# A nanobody on a DUF7079 domain: reading the interface one substitution at a time

Our target is a DUF7079 domain-containing protein from Bacteroidota, and the sequence shown may be just one domain of it. Our binder is a nanobody, a single antibody domain that reaches its target mainly through three loops, CDR1, CDR2 and CDR3. Nothing here comes from a bench: the structures are modelled, and every effect on binding is a computed call, based on how a structure prediction model scores the interface.

The target sequence: MIDHQDIEIRTPVWIALSEFYLDTELTNEDFDRIAAIFQNSGLTLKELKEIDLFEVFTFLQPNLLSIAGAWSGFEEEWLLAHCEKRYRRRKNILHRLNCKFWNIFFYWMRRNCWEQIEKRMSII

The starting binder: DVQLVESGGGLVNPGGSLRLSCAASGRTYSIYGMGWFRQAPGKEREFVVAINYRGSTKDAVSLEGRFTISRDNAKNTVYLQINSLRPEDTAVYYCASSTRISRDIDGFENNVNYWGQGTLVTVSS

Backbone model:
Amino acid sequence: MIDHQDIEIRTPVWIALSEFYLDTELTNEDFDRIAAIFQNSGLTLKELKEIDLFEVFTFLQPNLLSIAGAWSGFEEEWLLAHCEKRYRRRKNILHRLNCKFWNIFFYWMRRNCWEQIEKRMSII
Amino acid sequence: DVQLVESGGGLVNPGGSLRLSCAASGRTYSIYGMGWFRQAPGKEREFVVAINYRGSTKDAVSLEGRFTISRDNAKNTVYLQINSLRPEDTAVYYCASSTRISRDIDGFENNVNYWGQGTLVTVSS
């Protein structure tokens, strides 16, 4: 699998996934838009959840845990650089175990996001 | 990369109206904010108005009521409606886009990543 093609496919997916980690609630219109991005990627729901867990989650989860800031956004270059770094380690067993460990404690914070996406992708 | 192409500029009479358009192409995402700046001859570029994906807007206080922004997310296009045109509105109008992933619009003017080439609006005296 060629890293360049993988990164091209992932880039809009990483940006859409990052919205699960913003402080503000997503609306039905937001979920419709994000689901369309996921459908256009050609990736399965399982693949999308794995990209979230191993390439996005540990980097952005601290934003949901912060009580200090009113910061409400991610710069694209910063986001993509950090997601790409985790993409390159996505198959590393220690990285995967770390992601799975923390997901046990924090998945509940984005569970609704995935439920809303699943509903929209199952219609296809 | 993103390309921004403005259109709709031209010569208009005082008190007239004009609608500018800005089409975004290339690697664009609807979550990014878009907006307008202007630069009159001999002056610094100034913020006019911006809009986010959800339709929330921010405008320069001194321009209240005369400048209205709208957005067509399906076409990646924003529009600037300028009413009651005055000679002091004569400027090059620039479309701008941010690549900050955010649902608010505050701070847009400090986070612009892409600029259009500009379209000239001239209000005759």

Residues are numbered straight along each chain as shown, not by an antibody scheme.

The site on the target combines helices and loops. One helix offers T11, P12, I15 and E19, so a largely nonpolar strip ends near an acid. Close by are the loop residues L22, T24, E25 and L26, then D30 and R33 on a helix. On the far side, the loop from S72 to E75 leads into E76. A binder therefore meets greasy patches, several acids and one prominent arginine.

In the starting model, the binder's CDR1 covers the first helix and reaches E76, CDR2 sits by D30 and R33, and CDR3 spans the S72 to E76 stretch and the L22 to L26 loop. Each variant below changes the parent sequence, meaning the best design so far, and a substitution is carried forward only if the prediction improves.

## I31→R

We begin in CDR1. The binder's I31 rests against the target's E19, and the substitution puts a long, positively charged arginine there.

If the binder undergoes I31→R, its complex with the target is predicted to form far less readily. The parent sequence stays as it is. The model doesn't settle on a placement for R31 that we can trust. An arginine near an acid looks reasonable on charge alone, so the contacts don't explain this result.

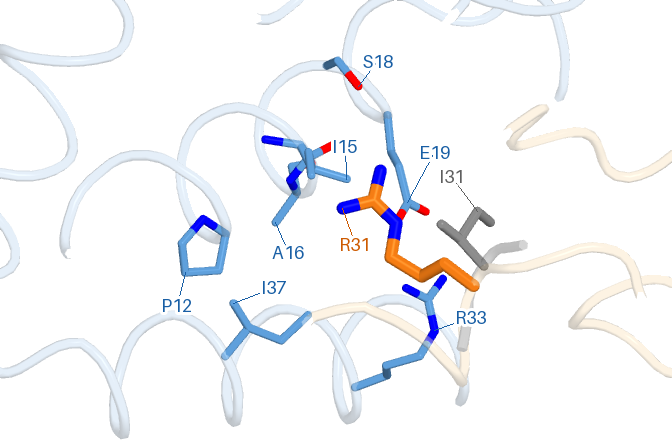
Close-up of I31→R laid onto the parent's pose, with the old side chain gray, the new one orange, and target residues P12, I15, A16, S18, E19, R33 and I37 blue. The close-ups each come from a single predicted structure, whose polar contacts are dashed; the text follows the consensus of the predictions, so the two can differ.

## Y53→E

Now CDR2. The binder's Y53 lies against the target's R33 and hydrogen-bonds to it. The substitution replaces this aromatic side chain with an acid.

When you put Y53→E into the binder, predicted affinity for the target rises, so E53 joins the parent sequence. Yet E53 sits near two target acids, E19 and D30, which is no obvious benefit. The neighbors move too: Y29 now also touches T11, while Y32 leaves E76 to contact I15 and hydrogen-bond with E19. I31 loses its contact with E19. The gain may come from this rearranged CDR1 rather than from the glutamate itself.

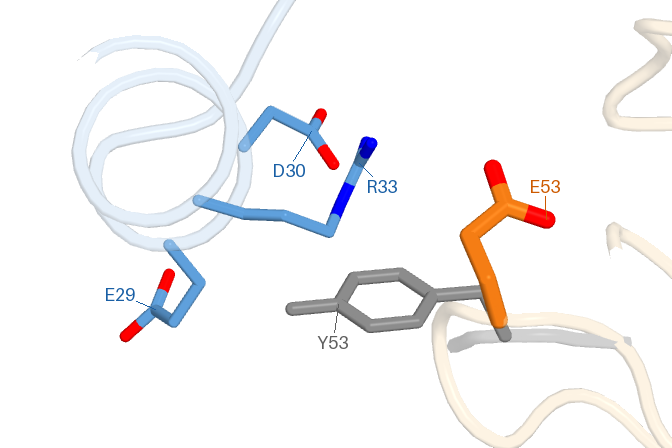
Close-up of Y53→E with target residues E29, D30 and R33.

## Y32→V

Back to CDR1, where the binder's Y32 now touches the target's I15 and E19 and hydrogen-bonds to E19. Valine is smaller and entirely nonpolar.

Relative to the parent sequence, Y32→V seems to strongly disfavor complex formation with the target, as the model sees it. It is not carried forward. No dependable position emerges for V32, so we can't read new contacts. A likely reason is that valine's side chain cannot hydrogen-bond to E19 and has less surface to offer I15.

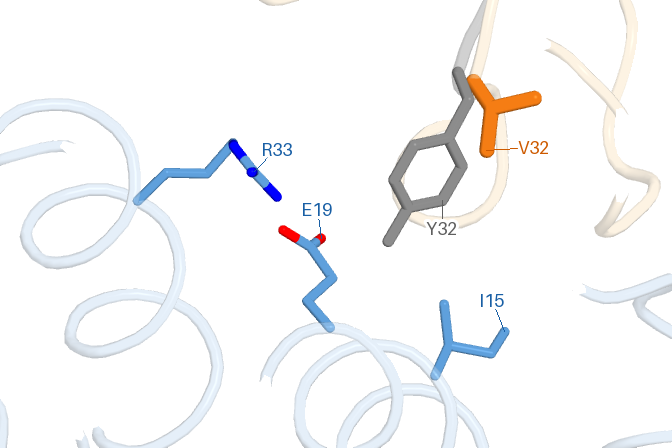
Close-up of Y32→V laid onto the parent's pose, with target residues I15, E19 and R33.

## Y32→R

Same position, same starting contacts: Y32 against the target's I15 and E19, with a hydrogen bond to E19. This time the newcomer is arginine, long and positively charged.

Should Y32→R be made, recognition of the target is expected to deteriorate, and the parent sequence keeps its tyrosine. R32 does form a salt bridge with E19, and the binder's E53 gains one with the target's R33. But R32 also comes close to R33, a like charge, and the contact with I15 is gone. Those two costs may outweigh the new ionic pairs.

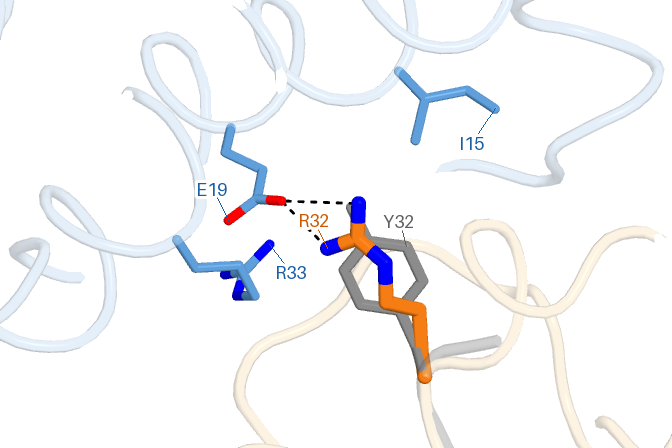
Close-up of Y32→R with target residues I15, E19 and R33.

## R27→N

At the start of CDR1, the binder's R27 holds a salt bridge with the target's E76. Asparagine is shorter and uncharged.

With R27→N, the binder likely ranks far below the parent sequence as a predicted binder, and R27 stays. N27 finds no lasting contact on the target. Y29 also loses its touch on T11, and S102 loses its side-chain hydrogen bond to the backbone of S72. The simplest inference is that a neutral side chain cannot replace the salt bridge with E76.

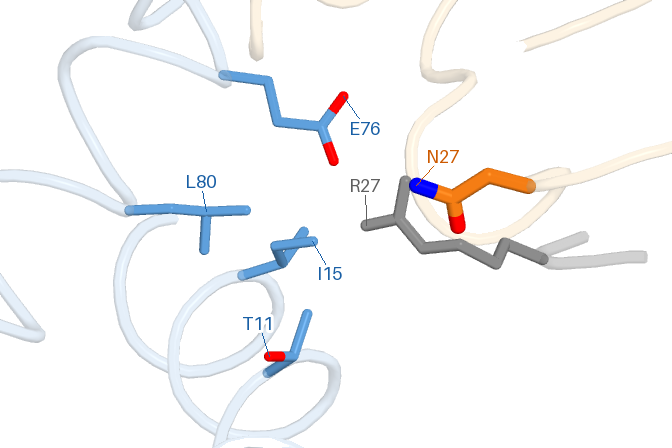
Close-up of R27→N with target residues T11, I15, E76 and L80.

## Y29→G

The binder's Y29, also in CDR1, lies over the target's T11, P12 and I15. Glycine removes the side chain altogether.

If the binder undergoes Y29→G, its complex with the target is predicted to form far less readily, so this one is dropped. The modelled position of G29 is too uncertain to interpret. Glycine leaves nothing to cover the helix and also makes the loop's backbone more flexible; either could contribute.

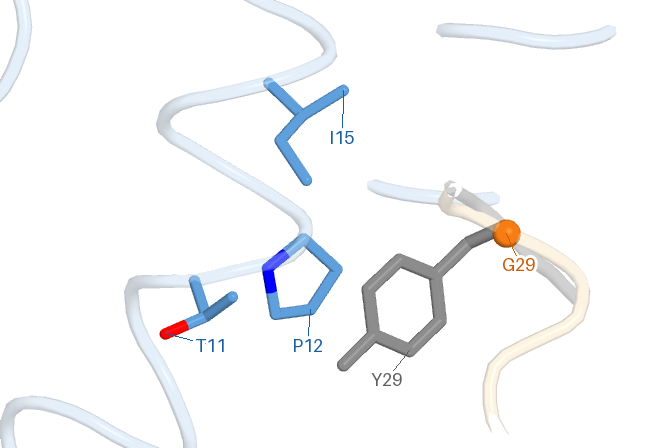
Close-up of Y29→G laid onto the parent's pose, with target residues T11, P12 and I15.

## Y32→N

We return to Y32, still touching the target's I15 and E19 and hydrogen-bonding to E19. Asparagine is polar, but small and without a ring.

When you put Y32→N into the binder, predicted affinity for the target falls sharply, and the parent sequence is unchanged. N32 makes no lasting contact, and the whole pose shifts. T99 gains a hydrogen bond to E75 and a backbone-to-backbone one with E76, and R103 gains one to the backbone of T24. Against that, Y29 leaves P12, R100 loses its hydrogen bond to S72, and R103 loses a salt bridge with D30. Asparagine is probably too small to do tyrosine's job, even though it can hydrogen-bond.

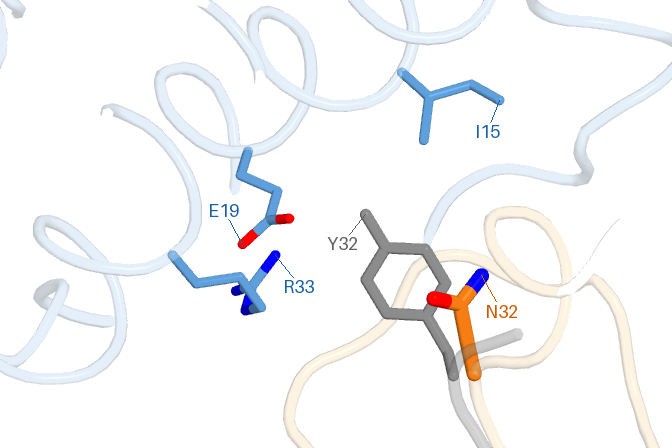
Close-up of Y32→N with target residues I15, E19 and R33.

## R54→K with I101→S

Here two substitutions arrive together. In CDR2, the binder's R54 forms a salt bridge with the target's D30, and its side chain hydrogen-bonds to the backbone of E25. In CDR3, I101 touches I15 and F74 and pairs backbone to backbone with F74. Lysine keeps the positive charge at 54; serine is small and polar at 101.

Relative to the parent sequence, R54→K with I101→S seems to strongly disfavor complex formation with the target, again by prediction. Neither is kept. Neither new residue can be placed with confidence. Serine offers little nonpolar surface to I15 and F74, which may matter, but this variant alone cannot say which substitution does the harm.

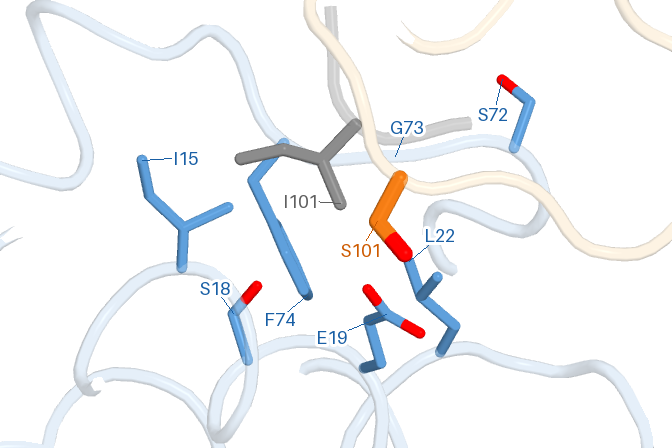
Close-up of I101→S with target residues I15, S18, E19, L22, S72, G73 and F74.

## R100→Y

Still in CDR3, the binder's R100 makes a salt bridge with the target's E75 and lies against it. Its side chain also hydrogen-bonds to S72 and to the backbone of S72 and G73. Tyrosine gives up the charge and brings an aromatic ring.

Should R100→Y be made, recognition of the target is expected to improve, and Y100 enters the parent sequence. Y100 keeps hydrogen bonds to S72 and to the backbone of G73, and now lies along S72, G73, F74 and E75. Nearby, R103 gains a hydrogen bond to T24 and a contact with L26, and is no longer close to R33. The ring's broader contact, including with aromatic F74, may more than repay the lost salt bridge.

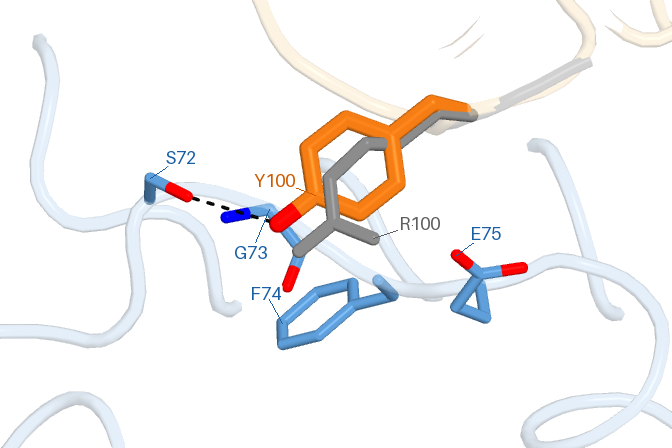
Close-up of R100→Y with target residues S72, G73, F74 and E75.

## R54→W

In CDR2, the binder's R54 still pairs with the target's D30 and hydrogen-bonds through its side chain to the backbone of E25. Tryptophan is large, aromatic and neutral.

With R54→W, the binder likely ranks far below the parent sequence as a predicted binder, so R54 remains. W54 leans on E19 and L22 instead. Elsewhere, Y100 leaves S72, I101 leaves I15, and R103 loses its salt bridge with E19. A neutral side chain cannot form the salt bridge with D30, and the new contacts apparently don't make up for it.

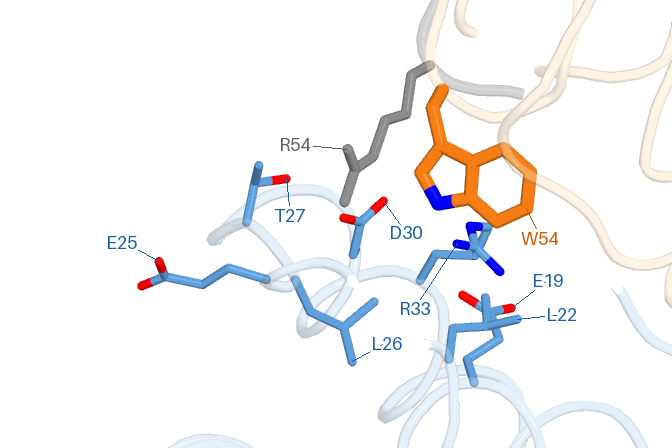
Close-up of R54→W with target residues E19, L22, E25, L26, T27, D30 and R33.

## E53→V with R103→Y

Another pair. In CDR2, the binder's E53 sits near the target's E19, like charge beside like. In CDR3, R103 forms a salt bridge with E19, touches L22, T24 and L26, and hydrogen-bonds to T24, both to its side chain and to its backbone. Valine removes the charge at 53; tyrosine swaps a charge for a ring at 103.

If the binder undergoes E53→V with R103→Y, its complex with the target is predicted to form more readily, and both substitutions are carried forward. V53 now rests against R33. Y103 hydrogen-bonds to E19 and touches E19, L22, T24, L26 and D30. Relief of the repulsion between E53 and E19 may help, as may the tyrosine's contacts, but the two came together and the credit cannot be divided.

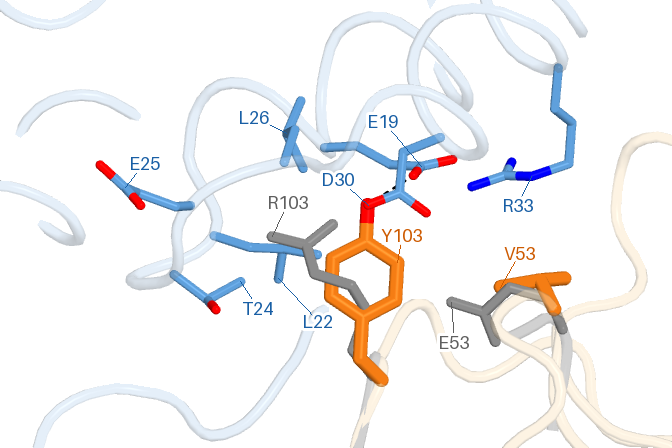
Close-up of E53→V with R103→Y, with target residues E19, L22, T24, E25, L26, D30 and R33.

## Y29→M

On this newer parent, the binder's Y29 still covers the target's T11, P12 and I15. Methionine is nonpolar and flexible, with no ring.

When you put Y29→M into the binder, predicted affinity for the target falls steeply, and the tyrosine stays. M29 settles on nothing. I31 moves onto P12 and I15, and S30 onto R33, but Y32 loses both its contact and its hydrogen bond with E19, and T99 leaves E76. Greasiness alone is evidently not enough here; the disturbed neighbors may account for much of the loss.

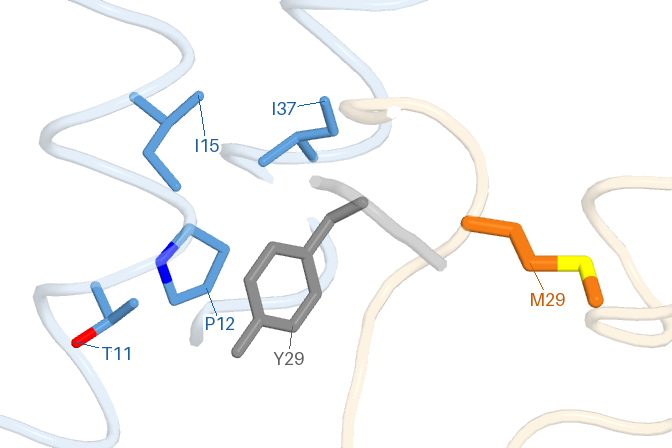
Close-up of Y29→M with target residues T11, P12, I15 and I37.

## Y29→R

Same tyrosine, same three target residues beneath it: T11, P12 and I15. Now the replacement is arginine.

Relative to the parent sequence, Y29→R seems to strongly disfavor complex formation with the target in the model, and it is set aside. R29 has no position we can rely on. A charged side chain is a plausible mismatch for a patch with no acid among those three residues.

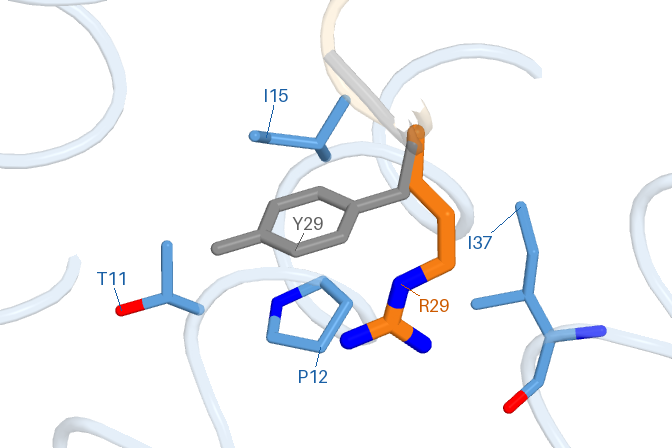
Close-up of Y29→R laid onto the parent's pose, with target residues T11, P12, I15 and I37.

## Y100→R

This substitution puts arginine back at 100, now beside V53 and Y103. The binder's Y100 hydrogen-bonds to the target's S72 and to the backbone of G73, and touches G73, F74 and E75.

Should Y100→R be made, recognition of the target is expected to continue essentially unaltered. With no gain, the parent sequence keeps Y100. R100 hydrogen-bonds through its side chain to the backbone of S72 and G73, touches G73 and F74, and forms a salt bridge with E75. That ionic pair may offset what the ring provided, so tyrosine's earlier advantage seems to depend on its surroundings.

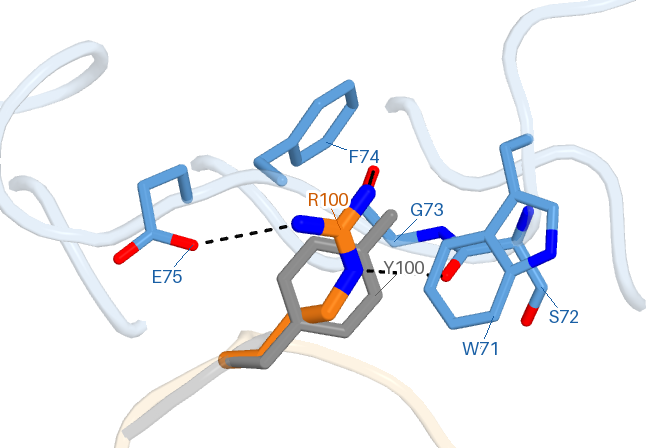
Close-up of Y100→R with target residues W71, S72, G73, F74 and E75.

## R54→K

Now lysine at 54 on its own. The binder's R54 touches the target's D30, forms a salt bridge with it, and hydrogen-bonds through its side chain to the backbone of E25.

With R54→K, the binder likely ranks alongside the parent sequence as a predicted binder, so arginine simply stays. K54 keeps the contact and the salt bridge with D30 but loses the hydrogen bond to E25. The retained positive charge is probably what counts most.

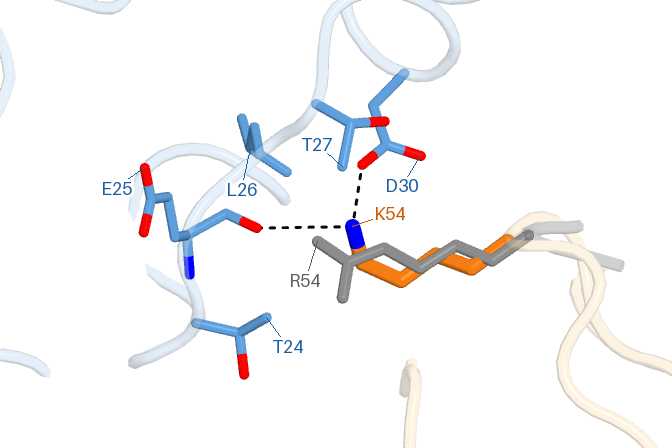
Close-up of R54→K with target residues T24, E25, L26, T27 and D30.

## Y29→S

Once more to Y29, over the target's T11, P12 and I15. Serine is small, polar and uncharged.

If the binder undergoes Y29→S, its complex with the target is predicted to form about as readily, and the parent sequence is kept. S29 only grazes P12, I15 and I37, while R27 picks up a contact with T11. That contact may compensate in part, but the contacts don't fully explain why serine is tolerated here.

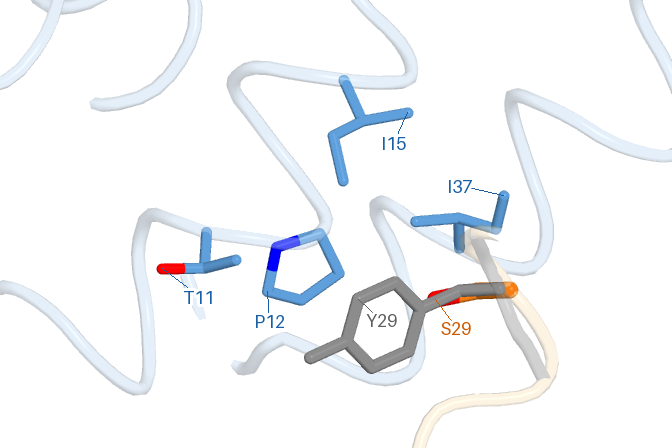
Close-up of Y29→S with target residues T11, P12, I15 and I37.

## Y100→K with S102→L

Two CDR3 substitutions together. The binder's Y100 hydrogen-bonds to the target's S72 and to the backbone of G73, and touches G73, F74 and E75. S102 hydrogen-bonds through its side chain to the backbone of S72. Lysine brings charge at 100; leucine brings a nonpolar side chain at 102.

When you put Y100→K with S102→L into the binder, predicted affinity for the target falls sharply, and neither is kept. K100 holds no stable contact, and L102 only brushes S72. I101 drifts onto E19 and G73, losing I15 and its backbone pairing with F74; D104 touches W71, and T99 leaves E76. Leucine's side chain cannot hydrogen-bond, which may contribute, but the two effects can't be separated.

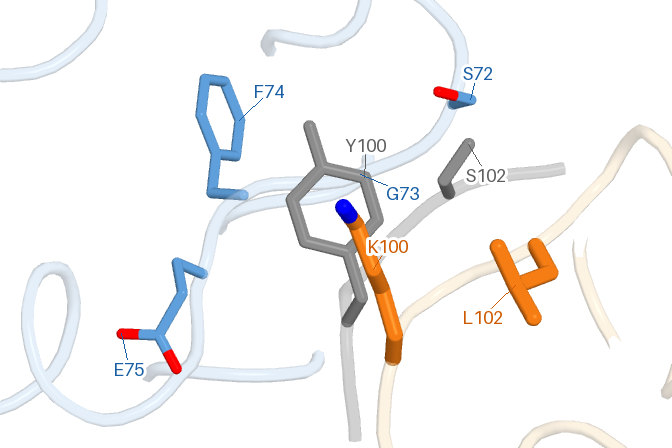
Close-up of Y100→K with S102→L, with target residues S72, G73, F74 and E75.

## Y100→F with I101→T

Neighbors in CDR3 change together. The binder's Y100 has the same contacts along the target's S72 to E75 loop, and I101 touches I15 and F74 while pairing backbone to backbone with F74. Phenylalanine keeps the ring but drops the hydroxyl; threonine is smaller and more polar than isoleucine.

Relative to the parent sequence, Y100→F with I101→T seems to strongly disfavor complex formation with the target, by the model's reckoning. Both are left out. Neither residue gets a trustworthy placement. Phenylalanine's side chain cannot make tyrosine's hydrogen bonds, and threonine offers less nonpolar surface; either or both could be behind the loss.

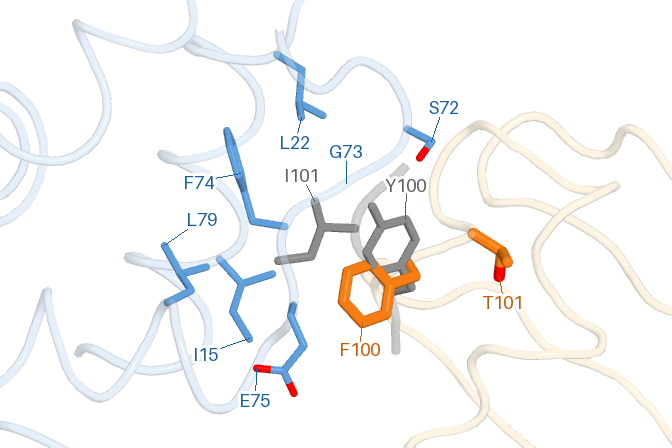
Close-up of Y100→F with I101→T, with target residues I15, L22, S72, G73, F74, E75 and L79.

## The overall best sequence

The best design is the parent sequence as it now stands. Against the starting binder it carries V53, Y100 and Y103, and it is predicted to bind far better. Whether it really binds remains unknown.

The final binder: DVQLVESGGGLVNPGGSLRLSCAASGRTYSIYGMGWFRQAPGKEREFVVAINVRGSTKDAVSLEGRFTISRDNAKNTVYLQINSLRPEDTAVYYCASSTYISYDIDGFENNVNYWGQGTLVTVSS

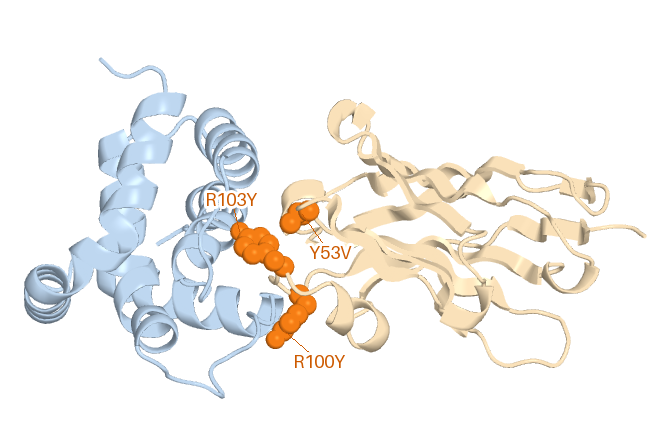
The whole final complex, with the target pale blue, the binder pale orange, and the side chains that differ from the start shown as orange spheres.

## What this target wants from a binder

The predictions favor a CDR1 that fits the helix bearing T11, P12, I15 and E19. At 32, they favor tyrosine, which combines a ring for I15 with a hydrogen bond to E19; valine, asparagine and arginine all do worse. At 29, tyrosine and serine come out level, while glycine, methionine and arginine are best avoided, so size or greasiness alone is no guide. Keeping I31 and R27 is also favored, though the reason at 31 is unclear and R27's salt bridge with E76 is not among the main contacts of the final model.

In CDR2, position 54 wants a positive charge for D30: arginine or lysine serves, tryptophan does not. At 53, glutamate improves on tyrosine, and valine against R33 is part of a further gain shared with Y103.

In CDR3, position 100 suits a side chain that can both hydrogen-bond and spread along the S72 to E75 loop, with tyrosine and arginine level in the later parent. Lysine and phenylalanine fare badly there, but only in company with other substitutions. Position 101 appears to want a nonpolar side chain for I15 and F74, since serine and threonine both feature in large predicted losses, again never alone. S102's hydrogen bond to the backbone of S72 looks worth keeping, with the same caution. At 103, tyrosine reaches E19 and the L22 to L26 loop together, a choice the predictions favor alongside V53.